Student: The target is an immunity protein 35 domain-containing protein from Collinsella, possibly just one domain of it. Its sequence is: MLTLEEAIKPILEEEAVDGYGPVCAYEGKYHWFVGFGFDGKMAPGDTPYAIDKETGKIDFFPIPFFLRGESPSAIELEMEKAHEVKIQ

The binder is a nanobody, numbered sequentially rather than by an antibody scheme, and starts as: EVQLVESGGGLVQPGGSLRLSCAASGYTFNIYAMGWYRQAPGKGREFVAAIIRRGFTYYADSVKGRFTISRDNSKNTVYLQMNSLRAEDTAVYYCAADELTSGGAQYWGQGTQVTVSS

This is the structural model for those sequences.
């Protein structure tokens, strides 16, 4: 299982922009959910990355189910049970 | 079980601002998202903005940068701050709320009229 730091490392390497970094993080059963932004703030309308804790596969948090006309996805249900973790 | 009451609609000039409120009452424990849709005469209902339980926000491209959705500390009231209003924003604005369950209900308010006209 990847640690939070290991999971976000590829994003930090690709997006090496001054002031850009993680703002909030949540630990789900299968994913790290990590919001990124500038100077400690996510832009309005931005959503977290979903990073598989086993493989490191990076996805975006989906458009909410009610906008898709669907039932909640497994990842949305996981996020609602996830606990917030501190970012150093 | 959940009732939604909108307020704050009215007549405003182009370039003006307006703030809509939506208060939820009843059994709100399972409400995952609250937000706004609008419907202009002769058109279908269009998504405007939403805020989910964790505080993440979503906007239609047509309003991004001009409208801001927010929620009070109680999580039972959401607001839509509408700036830089245009004639094409004229519509009935409906508050909506969705439950986070596979059989979850979607709730709607009765709507509030927003008219942007000189």
């Amino acid at each position: 299982m990847l640690t939070l730091e290991e999971a976000i490392k590829p994003i930090l390497e690709e997006e090496a922009v001054d002031g850009y970094g993680p703002v909030c993080a949540y630990e789900g059963k299968y994913h790290w959910f990590v919001g990124f932004g500038f100077d400690g703030k996510m832009a309005p309308g931005d959503t977290p990355y979903a990073i598989d804790k086993e493989t490191g596969k990076i996805d975006f948090f989906p458009i909410p189910f009610f906008l898709r006309g669907e039932s909640p996805s497994a990842i949305e249900l996981e996020m609602e049970k996830a606990h917030e973790v501190k970012i150093q | 079980e959940v009732q939604l009451v909108e307020s704050g609609g009215g007549l405003v000039q182009p370039g003006g601002s307006l703030r809509l409120s939506c208060a939820a009452s009843g059994y709100t424990f399972n409400i995952y998202a609250m937000g706004w849709y609008r419907q202009a005469p002769g058109k279908g209902r269009e998504f405007v903005a939403a805020i989910i339980r964790r505080g993440f926000t979503y906007y239609a491209d047509s309003v991004k940068g001009r409208f801001t959705i927010s929620r009070d500390n109680s999580k039972n009231t959401v607001y839509l701050q509408m700036n830089s209003l245009r004639a094409e924003d004229t519509a009935v604005y409906y508050c909506a709320a969705d439950e986070l369950t596979s059989g979850g209900a979607q709730y709607w308010g009765q709507g509030t009229q927003v008219t942007v006209s000189s």

Where does it sit?

Tutor: On a patch of target helices, strands and loops. Binder CDR1 and CDR3 meet the helical residues F65, F66 and E80, while CDR2 reaches target Y26, M42, the G45 to P48 loop and M79. Every structure and change in binding here is computed, not measured.

Student: L100→I + Q106→N: good idea or bad idea?

Tutor: Good idea; predicted affinity rises, making this the best design so far. In CDR3, isoleucine keeps leucine's contacts with target F65, P72, L77 and E80, while neither residue at 106 holds a steady contact. Binder F56 loses target M79. The contacts don't explain the gain.

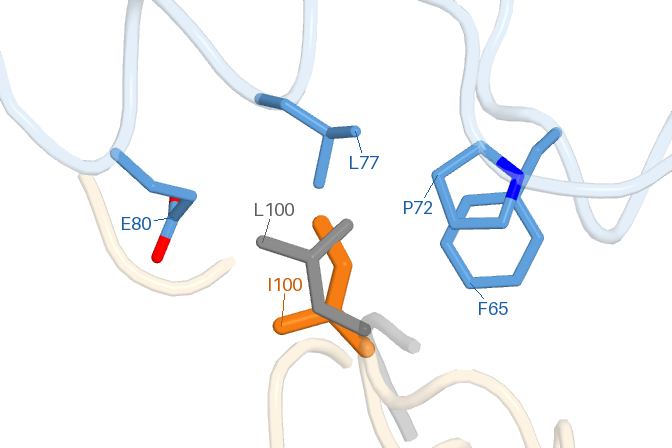
L100→I beside target F65, P72, L77 and E80, with the old side chain gray, the new one orange and target residues blue. The close-ups each come from a single predicted structure, whose polar contacts are dashed; some don't hold up in repeat predictions, and the text doesn't count them.

Student: Is Y32→W + D98→E an improvement?

Tutor: No, a large predicted regression, with no reliable pose. Y32 in CDR1 rests against target F65, F66 and E80, and D98 in CDR3 against F66. Both replacements are bigger and may crowd those rings.

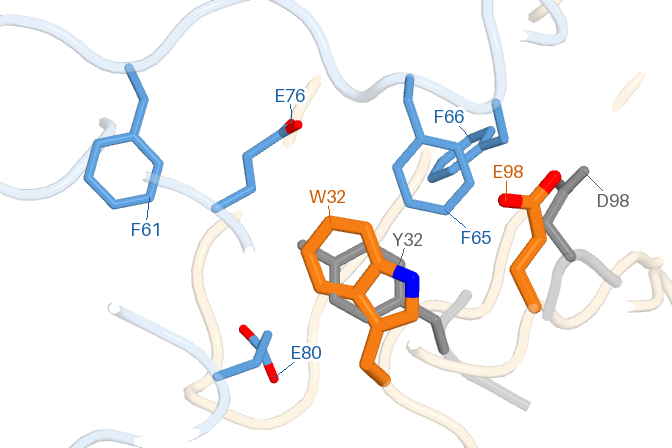
Y32→W and D98→E near target F65, F66 and E80.

Student: What's the verdict on F29→S + A33→V + I52→L?

Tutor: Unfavorable: weaker predicted binding. Position 29 has no steady contact either way. V33 keeps alanine's contact with target F66, but CDR2 residue 52 shifts from F66 to P64. Binder Y32 loses F66 and framework Y37 gains it, suggesting an unhelpful rearrangement around that ring.

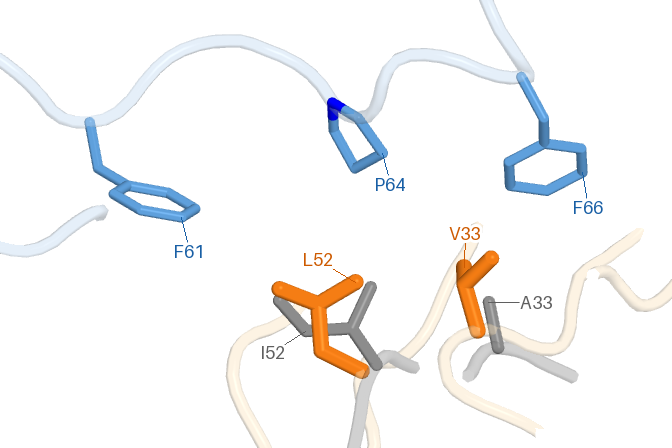
I52→L and A33→V near target F61, P64 and F66.

Student: Is Y32→Q + T57→R a good idea?

Tutor: A bad one; predicted binding drops sharply, and the pose becomes uncertain. Glutamine removes a ring lying against target F65 and F66. Arginine replaces a compact CDR2 residue that hydrogen-bonds to the target's G45 backbone. Either could be responsible.

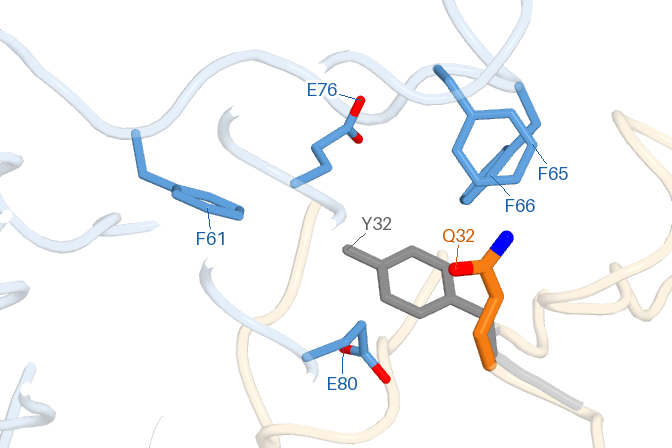
Y32→Q laid onto the earlier design's pose, near target F65, F66 and E80.

Student: Does I52→F + Y59→R improve binding?

Tutor: No, it is predicted to be far worse, with no dependable placement. Binder I52 touches target F66, and Y59 lies along target P44 and G45. Arginine may cover that loop less well than a flat ring, but its effect can't be separated from phenylalanine's.

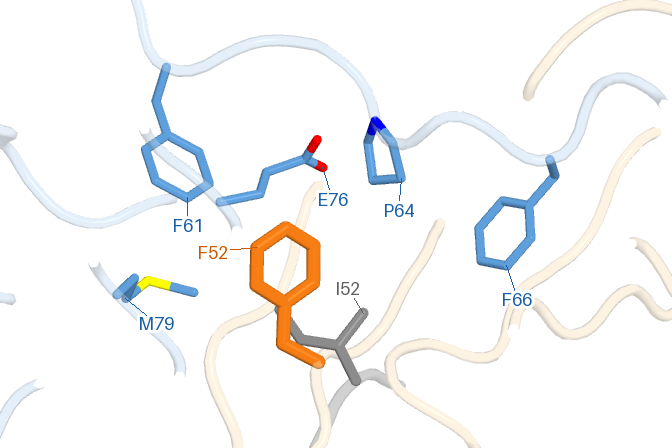
I52→F near target F61, P64 and F66.

Student: Your verdict on A50→Y + F56→L + Y58→T?

Tutor: Strongly unfavorable in the prediction, which finds no convincing pose. These CDR2 swaps add bulk at 50, against target F66, and remove rings at 56, against C24, M42 and P48, and at 58, against T47 and P64. That could crowd one spot while emptying others.

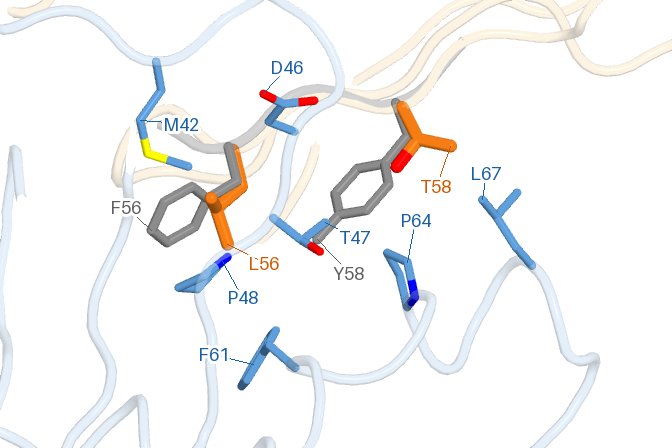
F56→L and Y58→T laid onto the earlier design's pose, near target M42, T47, P48 and P64.

Student: R54→Y + Y59→W + I100→R: good or bad?

Tutor: Bad; expected binding falls steeply, without a trustworthy pose. Binder R54 hydrogen-bonds to the backbone of target M79 and A82, which tyrosine could hardly reproduce. The mutant also enlarges the ring beside target G45 and puts a charge into I100's largely greasy surroundings.

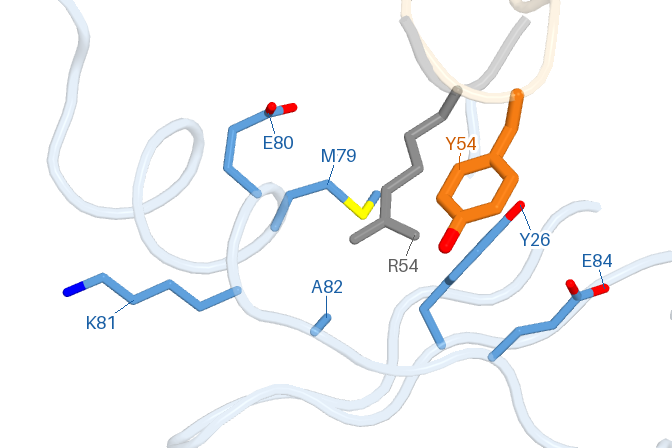
R54→Y laid onto the earlier design's pose, near target Y26, M79 and A82.

Student: Is A33→I + I52→L + F56→Y an improvement?

Tutor: No, a major predicted setback, and the pose is unresolved. Binder A33 and I52 both touch target F66, so reshaping them together may spoil that fit. Tyrosine adds a hydroxyl where F56 meets nonpolar target C24, M42 and P48, possibly without a hydrogen-bond partner.

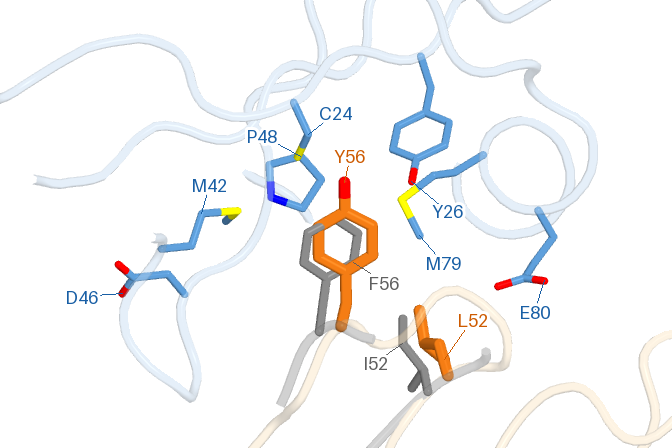
F56→Y and I52→L near target C24, M42, P48 and M79.

Student: What about I52→L + F56→L + Y58→H?

Tutor: Unfavorable: much weaker modelled binding, with no settled pose. Besides changing the contact with target F66, this shrinks the side chains covering target M42, P48, T47 and P64. CDR2 may lose too much close-fitting surface.

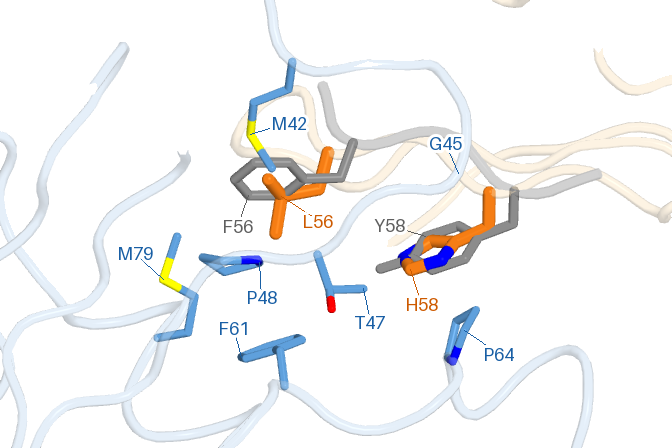
F56→L and Y58→H near target M42, T47, P48 and P64.

Student: Is A33→R + I100→F a good move?

Tutor: No; predicted binding plunges, and no placement is credible. Arginine puts a long, charged chain where alanine meets target F66. Phenylalanine may be too broad for the space between target F65, P72 and L77.

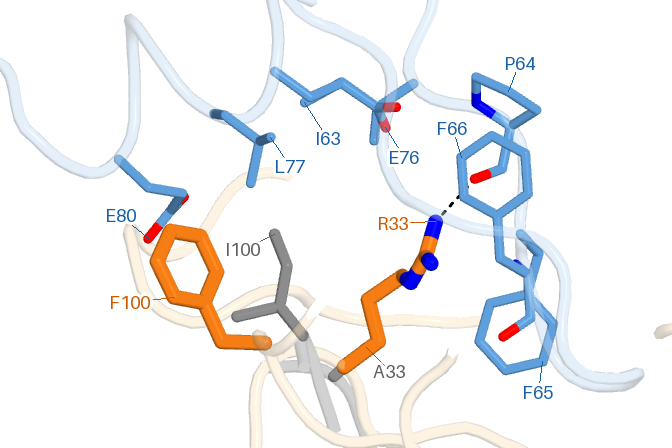
I100→F and A33→R near target F65, F66 and L77.

Student: Does I52→W + Y58→R + D98→G improve on the best design so far?

Tutor: Yes, a predicted improvement, and it takes over. W52 leaves target F66 to spread across T47, F61, I63 and P64. R58 gives up tyrosine's P64 contact but hydrogen-bonds to target T47 and the F61 backbone. G98 only grazes F65 and F66, removing an acid from beside those rings. Binder Y32 also gains a hydrogen bond to target E76. Broader coverage and new polar bonds plausibly help, though no swap is isolated.

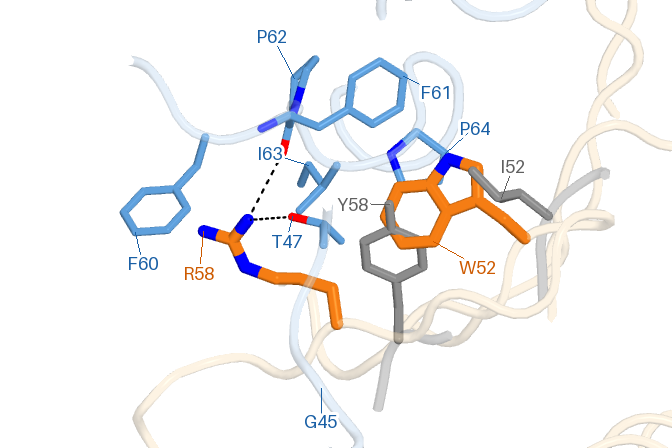
Y58→R and I52→W near target T47, F61, I63 and P64.

Student: What's the verdict on R58→Y + I100→Y?

Tutor: Unfavorable: far weaker predicted binding, with an unreliable pose. Restoring tyrosine removes the arginine that bonds to target T47 and F61. At 100, a ring again replaces the isoleucine fitted between target F65, P72 and L77, and may not have room.

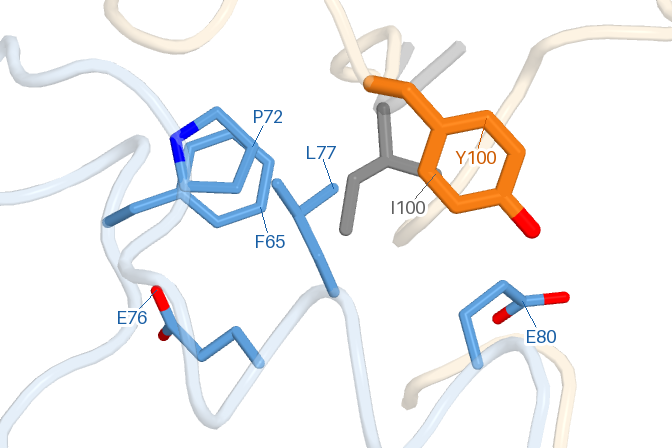
I100→Y near target F65, P72, E76, L77 and E80.

Student: A33→G + W52→M + I100→V: good idea or bad?

Tutor: Bad; computed affinity falls a long way. All three side chains shrink. G33 loses target P64 and scarcely reaches F66, M52 retains only P64, and V100 only E80. Binder T57 gains hydrogen bonds to target T47, but these apparently cannot offset the lost nonpolar contact.

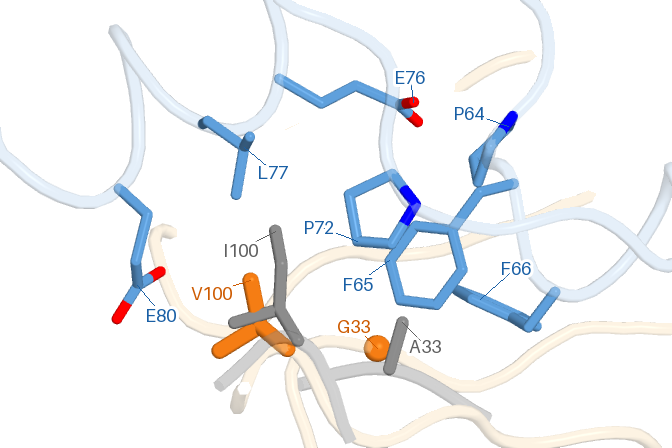
I100→V and A33→G near target P64, F65, F66, L77 and E80.

Student: Is Y32→V + S102→E + A105→K an improvement?

Tutor: Yes, binding is predicted to strengthen, so this becomes the best design so far. V32 keeps target E80 but gives up P64, F65 and the hydrogen bond to E76. Binder W52 trades target T47 and I63 for E76 and M79, perhaps using the vacated space, and R58 loses its bond to T47. In CDR3, E102 and K105 make no steady contacts, so their part is unclear.

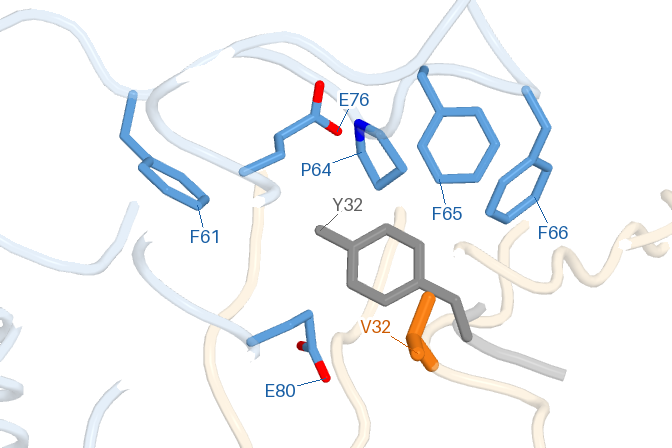
Y32→V near target P64, F65, E76 and E80.

Student: Your verdict on A33→F + R54→V + A97→W?

Tutor: Heavily unfavorable, the prediction says, with no firm pose. Large rings replace two alanines near target F66 and may collide with it. Valine's side chain cannot supply R54's hydrogen bonds to the backbone of target M79, E80 and A82.

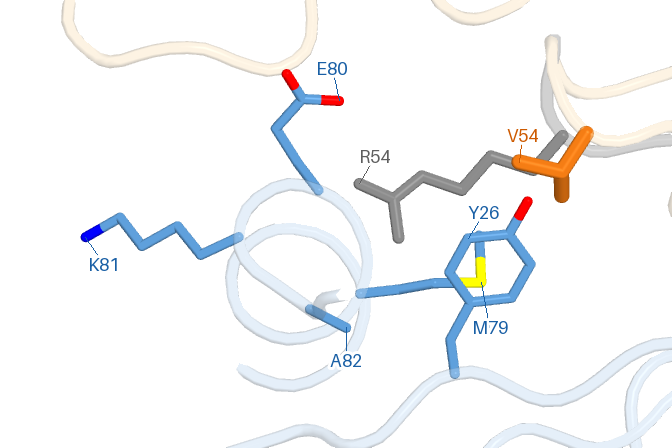
R54→V near target Y26, M79, E80 and A82.

Student: Is V32→Y + G98→D a good idea?

Tutor: No, predicted binding drops greatly. Both starting residues return, with Y32 hydrogen-bonding to target E76 and D98 to the F65 backbone. Yet binder W52 loses E76, and I100 loses F65 and E76. The new bonds seem to come at the expense of their neighbors' fit.

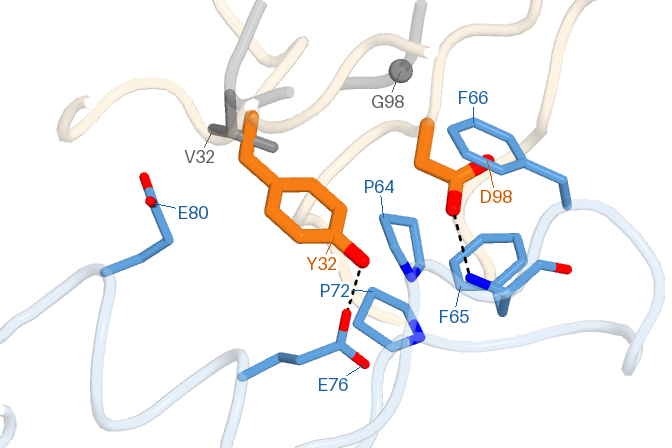
V32→Y and G98→D near target F65, F66, E76 and E80.

Student: Does G55→Y + A97→F + N106→I improve things?

Tutor: No, a severe predicted regression, leaving the pose in doubt. Binder G55 just brushes target M42 and T47, and A97 just brushes F66, but light contact need not mean room for a ring. N106, which now touches F66, also changes shape and polarity.

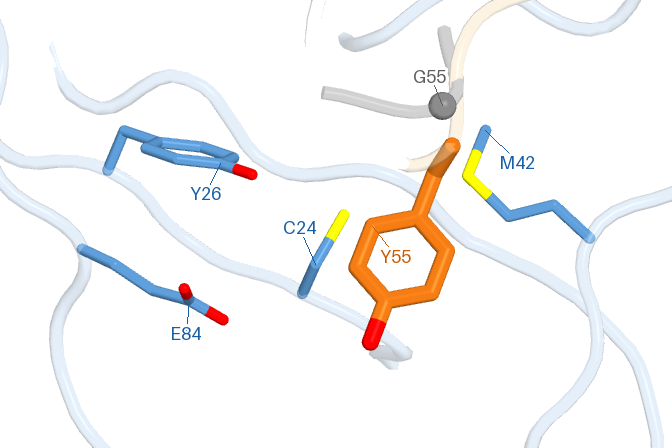
G55→Y near target C24, Y26 and M42.

Student: And the verdict on F56→L + Y59→N?

Tutor: Unfavorable: much weaker expected binding. F56 nestles among target C24, Y26, M42, T47, P48 and M79, whereas leucine reaches only P48. N59 still touches target G45, but the backbone hydrogen bond to D46 is gone. The emptied pocket is a likely cause, though both swaps may contribute.

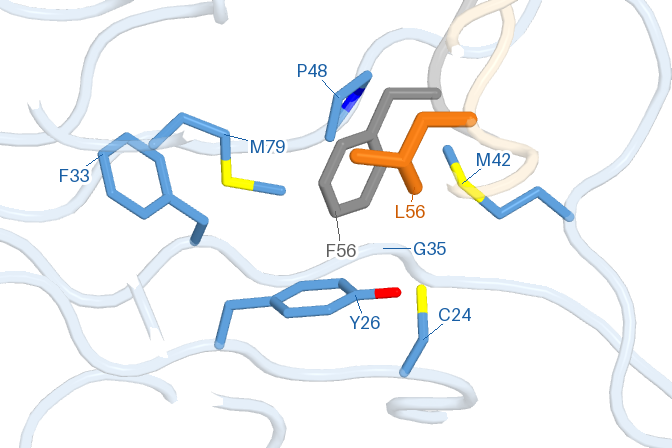
F56→L near target C24, Y26, M42, P48 and M79.

Student: Which design comes out best overall?

Tutor: The one carrying Y32→V + I52→W + Y58→R + D98→G + L100→I + S102→E + A105→K + Q106→N. It has a confidently modelled interface and is predicted to bind far better than the start. Its sequence is: EVQLVESGGGLVQPGGSLRLSCAASGYTFNIVAMGWYRQAPGKGREFVAAIWRRGFTRYADSVKGRFTISRDNSKNTVYLQMNSLRAEDTAVYYCAAGEITEGGKNYWGQGTQVTVSS

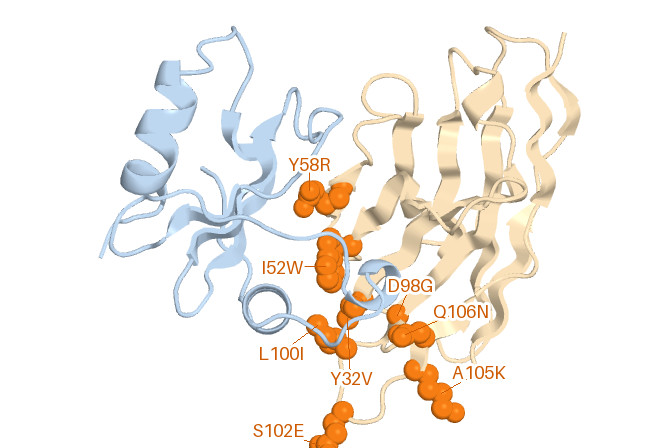
The whole final complex, with the target pale blue, the binder pale orange and side chains that differ from the start as orange spheres.

Student: So what does this target want from a binder?

Tutor: The predictions favor an interface carried largely by CDR2. Binder F56 fills the nonpolar pocket around target M42 and P48, and W52 spans target F61, P64, E76 and M79. Arginines suit the acidic residues and exposed backbone: binder R53 forms a salt bridge with E80, R54 bonds to the backbone from M79 to A82, and R58 pairs with D46, as does framework K64. Binder T57 and Y59 hold the target's G45 to T47 loop through hydrogen bonds involving backbone.

Around target F65 and F66, the predictions prefer a midsized aliphatic residue, isoleucine, at binder 100, with alanines at 33, 50 and 97. Alongside W52, they favor valine at 32 together with glycine at 98.

They disfavor mutants that enlarge those alanines, remove the side chain at 33, replace F56 or R54, or put a ring, a charge or a shorter chain at 100. Because every mutant combines swaps, these preferences are inferences from combinations.